# Fitting a nanobody to the helix and strand of an AsnC family regulator

The surface this nanobody covers on its target, an AsnC family transcriptional regulator, is made of a helix, a neighboring strand and the short tail that ends the chain. Hydrophobic side chains fill the middle, with polar groups around the edges.

Target sequence: MVRAYVLITATAGKALEVVERLRSSPGVIHADAITGEYDVIAEVEAEDIAGIGRLVVERVQSNGVLKTITCLAVQ

Starting nanobody: EVQLVESGGGLVQPGGSLTLSCAASGFTFSDYLMAWYRQAPGKKRELVAYINTRGSTNYMKSVKGRFTISRDNAKNSVYLQMNSLRAEDTAVYYCAAFDLNRGLEYWGQGTLVTVSS

Predicted complex (target, then binder):
Amino acid sequence: MVRAYVLITATAGKALEVVERLRSSPGVIHADAITGEYDVIAEVEAEDIAGIGRLVVERVQSNGVLKTITCLAVQ
Amino acid sequence: EVQLVESGGGLVQPGGSLTLSCAASGFTFSDYLMAWYRQAPGKKRELVAYINTRGSTNYMKSVKGRFTISRDNAKNSVYLQMNSLRAEDTAVYYCAAFDLNRGLEYWGQGTLVTVSS
Repeated sequence: MVRAYVLITATAGKALEVVERLRSSPGVIHADAITGEYDVIAEVEAEDIAGIGRLVVERVQSNGVLKTITCLAVQ
Repeated sequence: EVQLVESGGGLVQPGGSLTLSCAASGFTFSDYLMAWYRQAPGKKRELVAYINTRGSTNYMKSVKGRFTISRDNAKNSVYLQMNSLRAEDTAVYYCAAFDLNRGLEYWGQGTLVTVSS
């Protein structure tokens, strides 16, 4: 399994809606609304690096998400 | 057109060393996470090591301490220094590039490494 953290810029007023959607998404371990530079952080997992990329595009980058930055977890 | 071209594979004795290189073209190399995978006969392809856009690295457990991944963004190249080679390191080694925010992936053709007495 490969793990990653995704830092998310959400549409204004949508951070909690994005968190709720992510918490029910396959491959998302945790999601929280946060303060600071980004609005949401998600911990995600997949079988491989390509799977992380697909998860981000297909499940994270949907309604309410303006920008993502994906950081693979280092062992 | 995107290309990843591996080189440096060959036959080496156990305990020996080998350097793999991968030359990239057709994309903005510095924006991509680079990785080495390997596939032994009859096994599924497995991640060996990766290096992100900022130079942070990660290794599979069995190669940590023996292999070193590095990148040279000026040469659009990624390398795998393989030391203390073992028979179980015998595989076709593949270079891969990932843009995790666009879901893009590219793969090389592979280079064969054989570790045998």

Residues are numbered sequentially along each chain, not by an antibody scheme. All structures and binding outcomes here are computational estimates, and none has been measured.

At the start, the binder's L33, L47, Y50, F98 and L100 gather around target I49 and L72. Binder N58 reaches the tail, N101 meets the strand, and E105 forms a salt bridge with target R54. Most of these binder residues belong to the three binding loops, CDR1, CDR2 and CDR3. Each mutant is built on the running best and compared with it, and its mutations are carried forward only if it ranks better.

## The helix face and the tail

What does G103P do in CDR3?

Prediction: The mutant ranks far worse. Binder G103 only grazes G53 and V57 on the target helix, and with proline there the model cannot place the nanobody reliably. Proline restricts the backbone and removes its NH, which may disturb the shape of the loop.

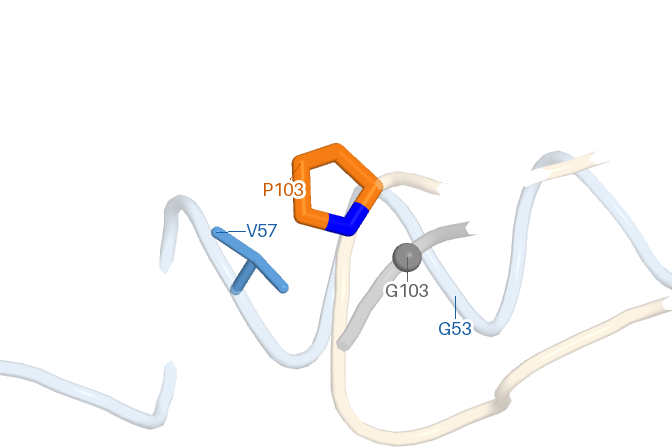
G103P beside target G53 and V57, with the old side chain in gray, the new one in orange and target residues in blue. Here and below, any dashes link polar atoms that lie close in one sampled model; only those that persist from model to model count as bonds in the text.

What about N58V+G103P, which pairs that proline with a CDR2 mutation?

Prediction: Predicted affinity falls. Binder V58 still rests on target V74 but loses the asparagine's hydrogen bond to the backbone of target Q75. The proline now sits against target V57, while binder L100 loses touch with target I49. The contacts do not explain why the pair fares less badly than proline alone.

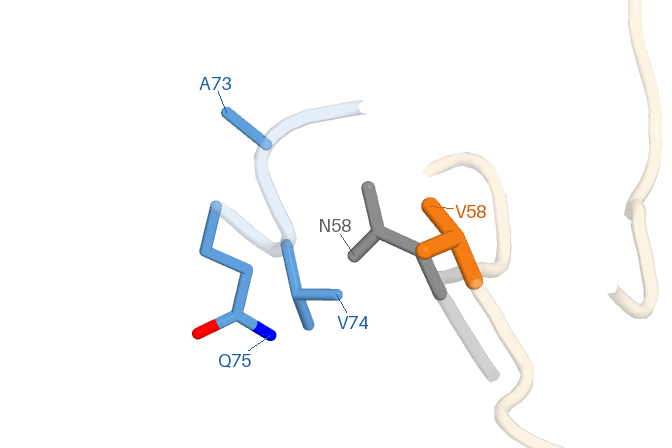
N58V beside target A73, V74 and Q75.

How does L100R, a positive charge in CDR3, fare?

Prediction: It is far less likely to bind, by the model. Binder L100 bridges helix and strand, touching target I49, G53, T70 and L72, whereas the arginine mutant has no dependable binding position. A long, charged side chain probably suits this largely nonpolar patch poorly.

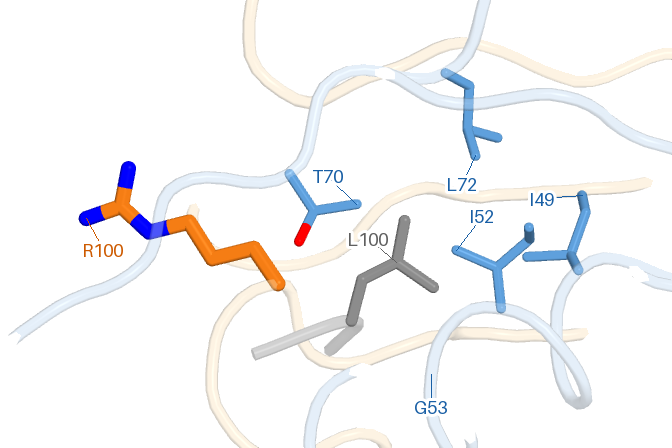
L100R laid onto the earlier design's pose, with target I49, I52, G53, T70 and L72.

What happens with N58I in CDR2?

Prediction: The mutation is expected to hurt. Asparagine lies against target V74 and bonds to the backbone of target Q75, but with isoleucine the modelled complex becomes uncertain. An isoleucine side chain cannot make that hydrogen bond, which may be part of the cost.

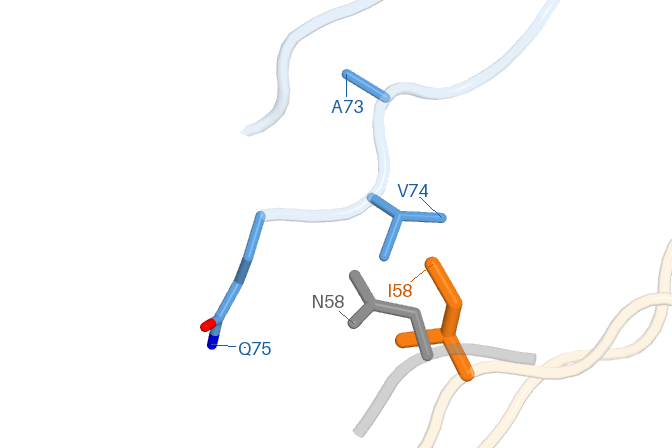
N58I near target A73, V74 and Q75.

## CDR3 and the edges of the site

Does R102Y, an aromatic ring in CDR3, change the ranking?

Prediction: The mutant ranks worse. Arginine and tyrosine both merely brush target V57, but the neighboring binder residue, N101, loses its hydrogen bond to target T68. The effect may therefore be indirect, passed along the loop.

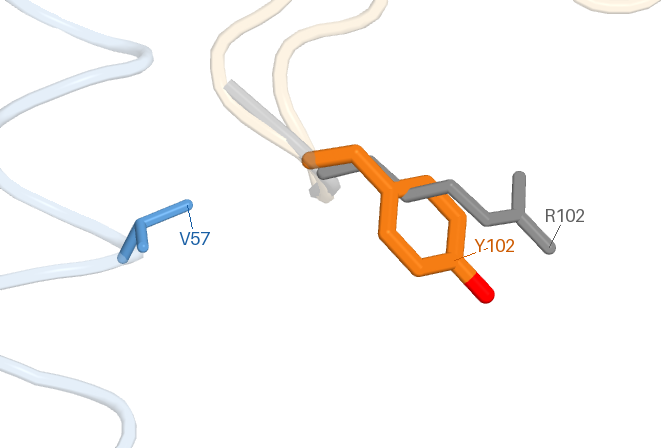
R102Y next to target V57.

What comes of D99N+R102T, which removes two opposite charges from CDR3?

Prediction: Predicted affinity is about unchanged. Binder position 99 has no lasting contact with the target as either residue, and threonine at 102 skims target V57 as arginine did. The two charges appear dispensable, at least when removed together.

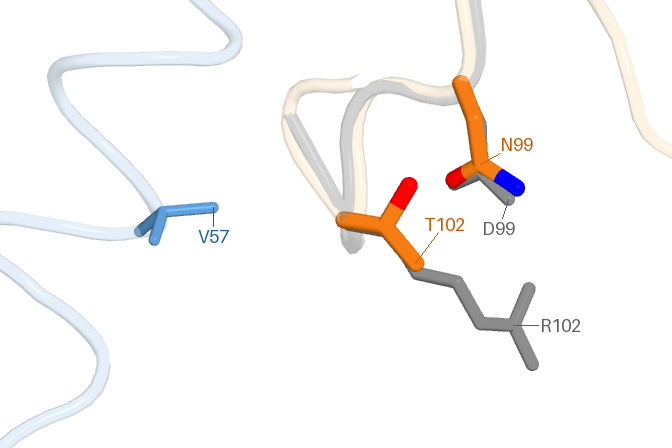
D99N+R102T, shown with target V57.

How does N101S, a shorter polar side chain in CDR3, compare?

Prediction: It ranks about the same. Serine keeps the hydrogen bond from the binder's backbone to target Q61 but gives up those to target T68 and T70. The asparagine's bonds may be worth little more than the bonds to water they replace.

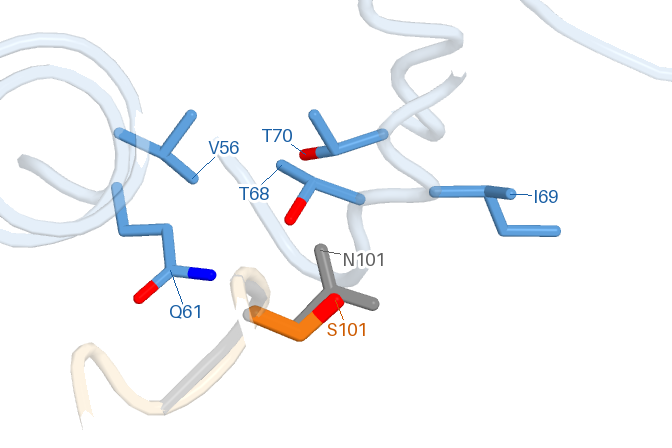
N101S among target V56, Q61, T68, I69 and T70.

What is the effect of F98I+L100D, both in CDR3?

Prediction: Predicted affinity falls sharply. Binder F98 had covered target I49 and A50, with L100 spanning helix and strand, and the mutant yields no trustworthy arrangement of the two proteins. Burying aspartate is a plausible penalty, although its effect cannot be separated from the loss of the ring.

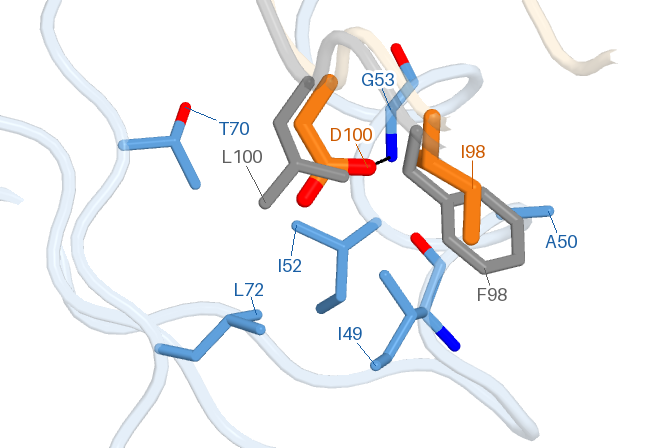
F98I+L100D with target I49, A50, I52, G53, T70 and L72.

Where does N58H+G103L, which enlarges residues in CDR2 and CDR3, land?

Prediction: It is a poorer predicted binder. Binder L103 settles against target G53 and V57, and binder S56 picks up target V74. Histidine leans on target Q75 without the old hydrogen bond, and binder N101 loses its bonds to target Q61, T68 and T70. The leucine may be shifting CDR3, though it is not tested alone.

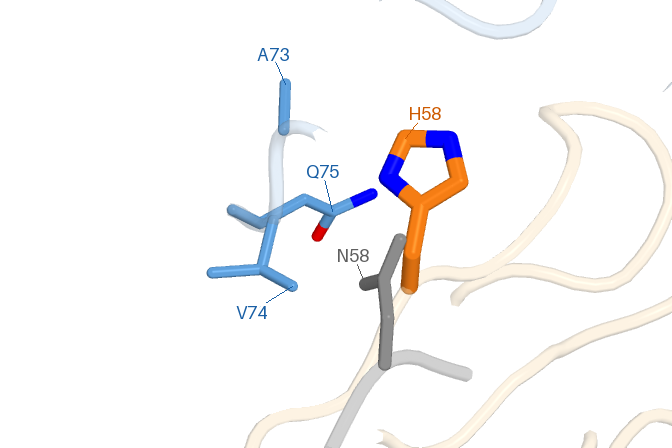
N58H beside target A73, V74 and Q75.

What does R102I, a branched hydrophobic residue in CDR3, bring?

Prediction: The model makes it less likely to bind. Isoleucine has only the same glancing contact with target V57, and binder N101 again loses its bond to target T68. That loss is an incomplete explanation, since N101S sheds the same bond with no clear penalty.

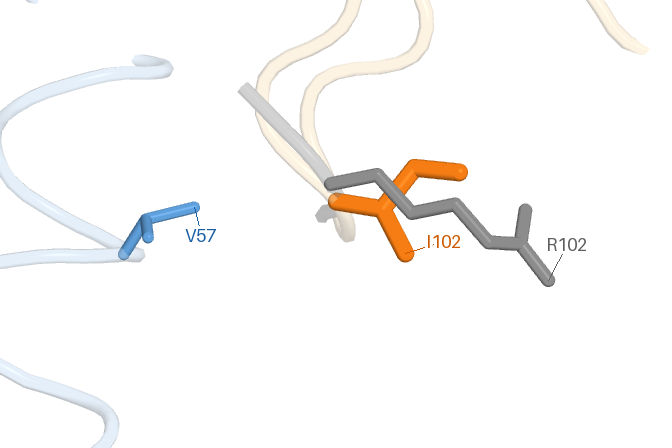
R102I next to target V57.

How does N58H+F98T, spanning CDR2 and CDR3, turn out?

Prediction: The pair is expected to hurt. Binder H58 hardly reaches target V74 and lacks the bond to target Q75. Threonine at 98 holds target I49 but lets go of A50, while binder L100 shifts from target I49 to I52. Thinner coverage of the helix may contribute.

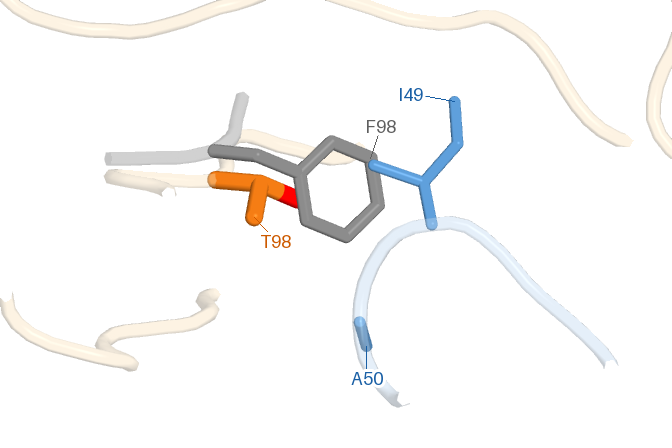
F98T against target I49 and A50.

## The strand and its surroundings

What follows from N101D, which turns an amide in CDR3 into a carboxylate?

Prediction: Predicted affinity rises greatly, and this mutant becomes the running best. Binder D101 keeps the backbone bond to target Q61 and the bonds to target T68 and T70. It adds a hydrogen bond to the backbone of T70 and nestles against target T68, I69 and T70. Both carboxylate oxygens accept hydrogen bonds, which probably suits a strand offering threonine hydroxyls and a backbone NH.

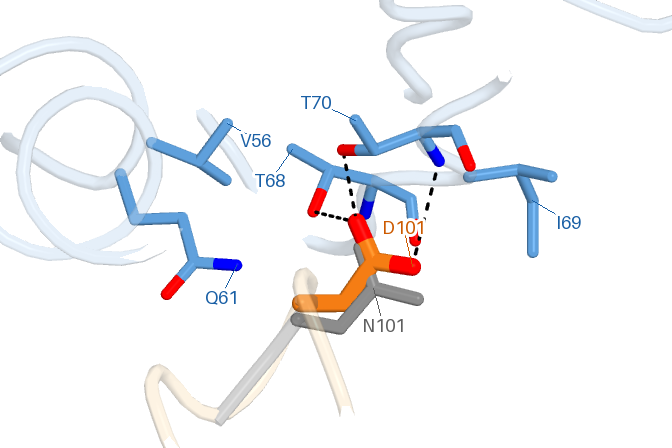
N101D among target V56, Q61, T68, I69 and T70.

With D101 in place, does T57N in CDR2 make a difference?

Prediction: The ranking holds roughly level, so binder T57 stays. Threonine and asparagine each make only faint contact with target V74, and this polar swap seems too peripheral to matter.

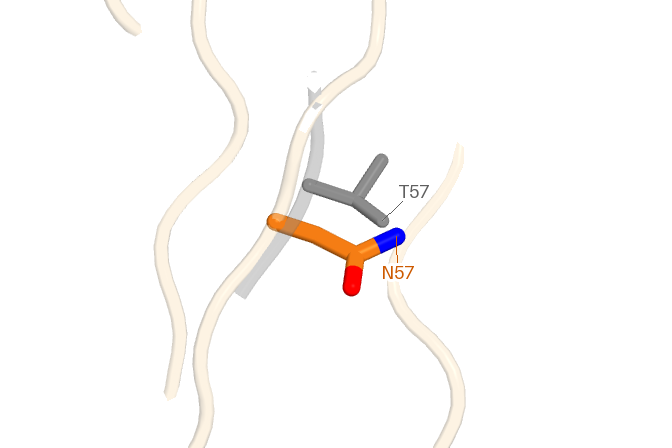
T57N, with no target residue close enough to be drawn.

What about L33V+G103A, which trims CDR1 and adds a methyl group to CDR3?

Prediction: This is a better predicted binder, and both mutations join D101 in the running best. Binder V33 preserves the leucine's contact with target L72. Alanine fits against target G53 and V57, which glycine scarcely reached. Because target G53 has no side chain, it plausibly leaves room for a methyl group, but either mutation could account for the gain.

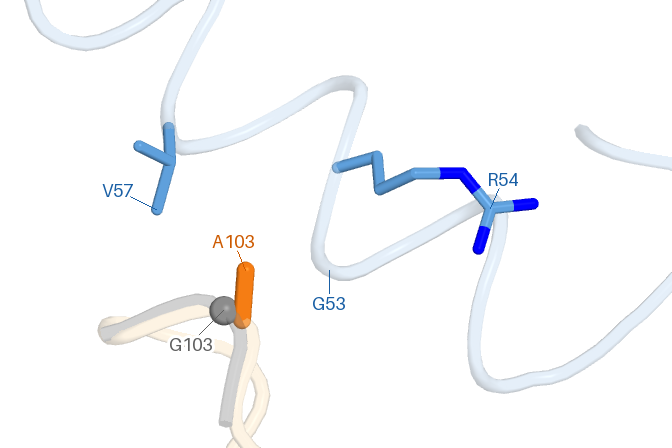
G103A facing target G53, R54 and V57.

How does N58H in CDR2 behave as a single mutation?

Prediction: It is expected to be roughly neutral, and binder N58 is retained. Histidine gives up the hydrogen bond to the tail's backbone but lies against both target V74 and Q75, perhaps in compensation. This suggests that the partner mutations drove the earlier N58H losses, although the running best has since changed.

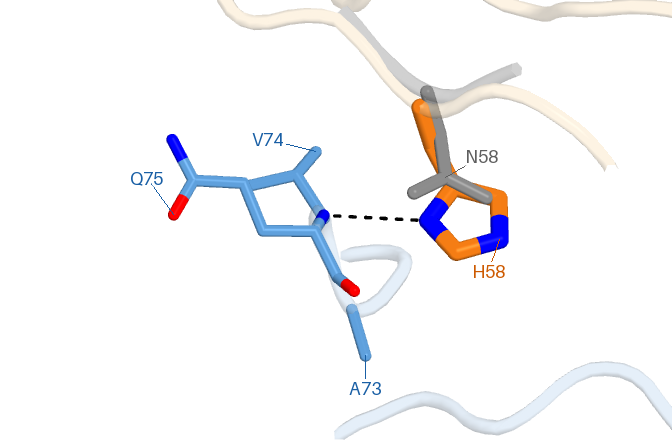
N58H alongside target A73, V74 and Q75.

## Around the hydrophobic center

What does A103F, a ring in place of the CDR3 methyl group, do?

Prediction: The mutant ranks worse. Phenylalanine keeps the contacts with target G53 and V57 and extends to A50 and R54. Binder Y37, in the framework, also gains packing and a hydrogen bond with target D48. These additions do not explain the decline, and they show that touching more of the target need not improve a design.

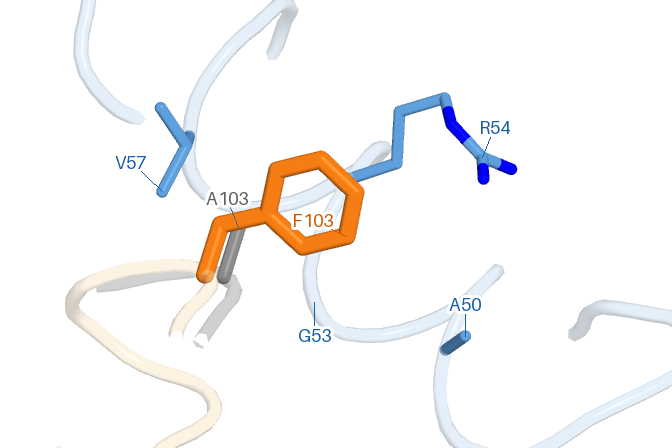
A103F over target A50, G53, R54 and V57.

And F98A, the opposite swap elsewhere in CDR3?

Prediction: It is a far poorer predicted binder. Phenylalanine covers target I49 and A50, while alanine only just reaches I49. As a single mutation, this is the clearest sign that the start of the helix needs a large side chain over it.

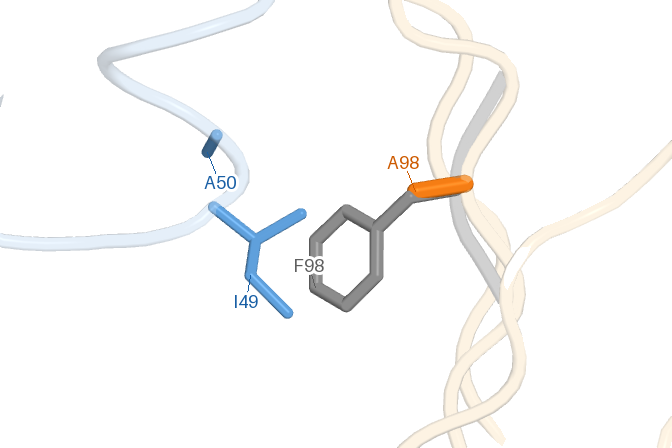
F98A beside target I49 and A50.

What is the result of Y50F, which removes a hydroxyl from CDR2?

Prediction: The mutation is expected to help, and it enters the running best. The hydrogen bond to the backbone of target A73 disappears, but the ring stays on target I49 and L72 and now meets V74 too. The hydroxyl may have cost more to bury than its bond repaid, or it may have held the ring away from a closer fit.

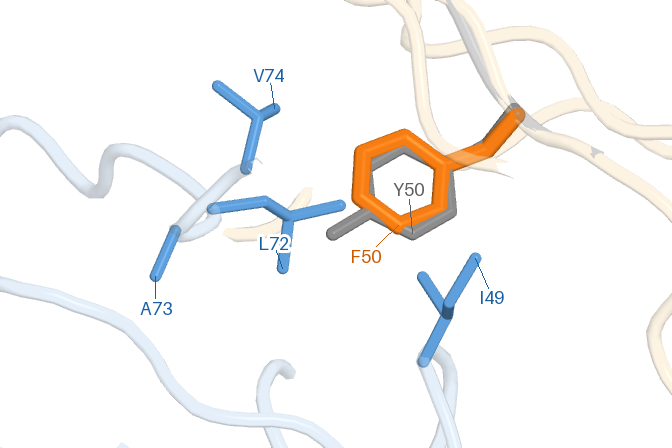
Y50F with target I49, L72, A73 and V74.

How does F98Y+D101M in CDR3 compare?

Prediction: By the model, it is much less likely to bind. Binder Y98 covers target I49 and A50 as phenylalanine did. Methionine keeps only the backbone bond to target Q61, giving up the aspartate's whole hold on the strand. Binder L100 also leaves target I52, and binder E105 loses its salt bridge to target R54. The contacts point toward D101M, though the pair does not isolate it.

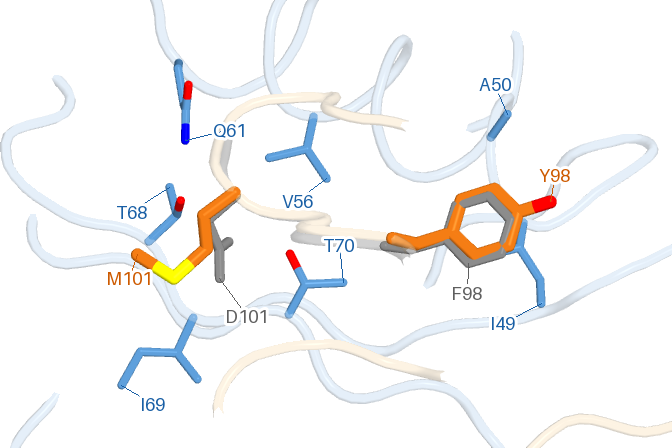
F98Y+D101M with target I49, A50, V56, Q61, T68, I69 and T70.

## The whole interface

The best design overall carries L33V+Y50F+N101D+G103A. It ranks far better than the starting nanobody, and its interface is predicted with confidence.

Final sequence: EVQLVESGGGLVQPGGSLTLSCAASGFTFSDYVMAWYRQAPGKKRELVAFINTRGSTNYMKSVKGRFTISRDNAKNSVYLQMNSLRAEDTAVYYCAAFDLDRALEYWGQGTLVTVSS

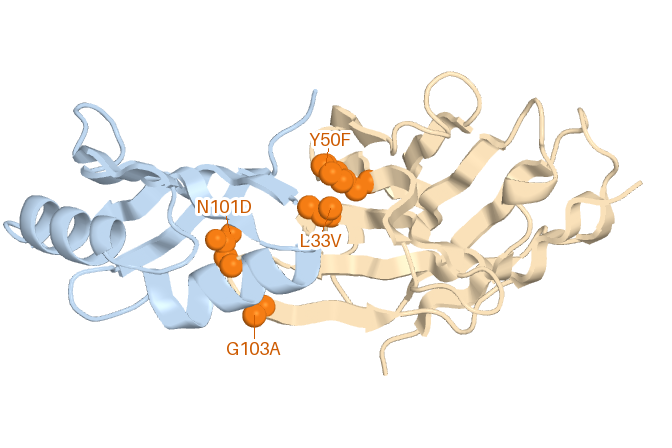
The final complex, with the target in pale blue, the binder in pale orange and side chains that differ from the start as orange spheres.

The predictions favor a hydrophobic cover over target I49 and L72, supplied by binder F50, F98 and L100 and flanked by V33 and L47. Phenylalanine is preferred to tyrosine at binder position 50, even at the price of a hydrogen bond. At the target's T68 and T70, the favored partner is aspartate at binder position 101, the largest predicted gain. Along the helix, the best design has a small alanine at 103 and keeps binder E105 paired with target R54. At the tail, binder position 58 accepts asparagine or histidine.

The predictions disfavor a charge at binder position 100, a small side chain at 98, isoleucine at 58, tyrosine or isoleucine at 102, and proline or a bulky residue at 103. Methionine at 101 is also suspect. What they favor on this target is close nonpolar packing in the center and a compact hydrogen bond acceptor against the strand.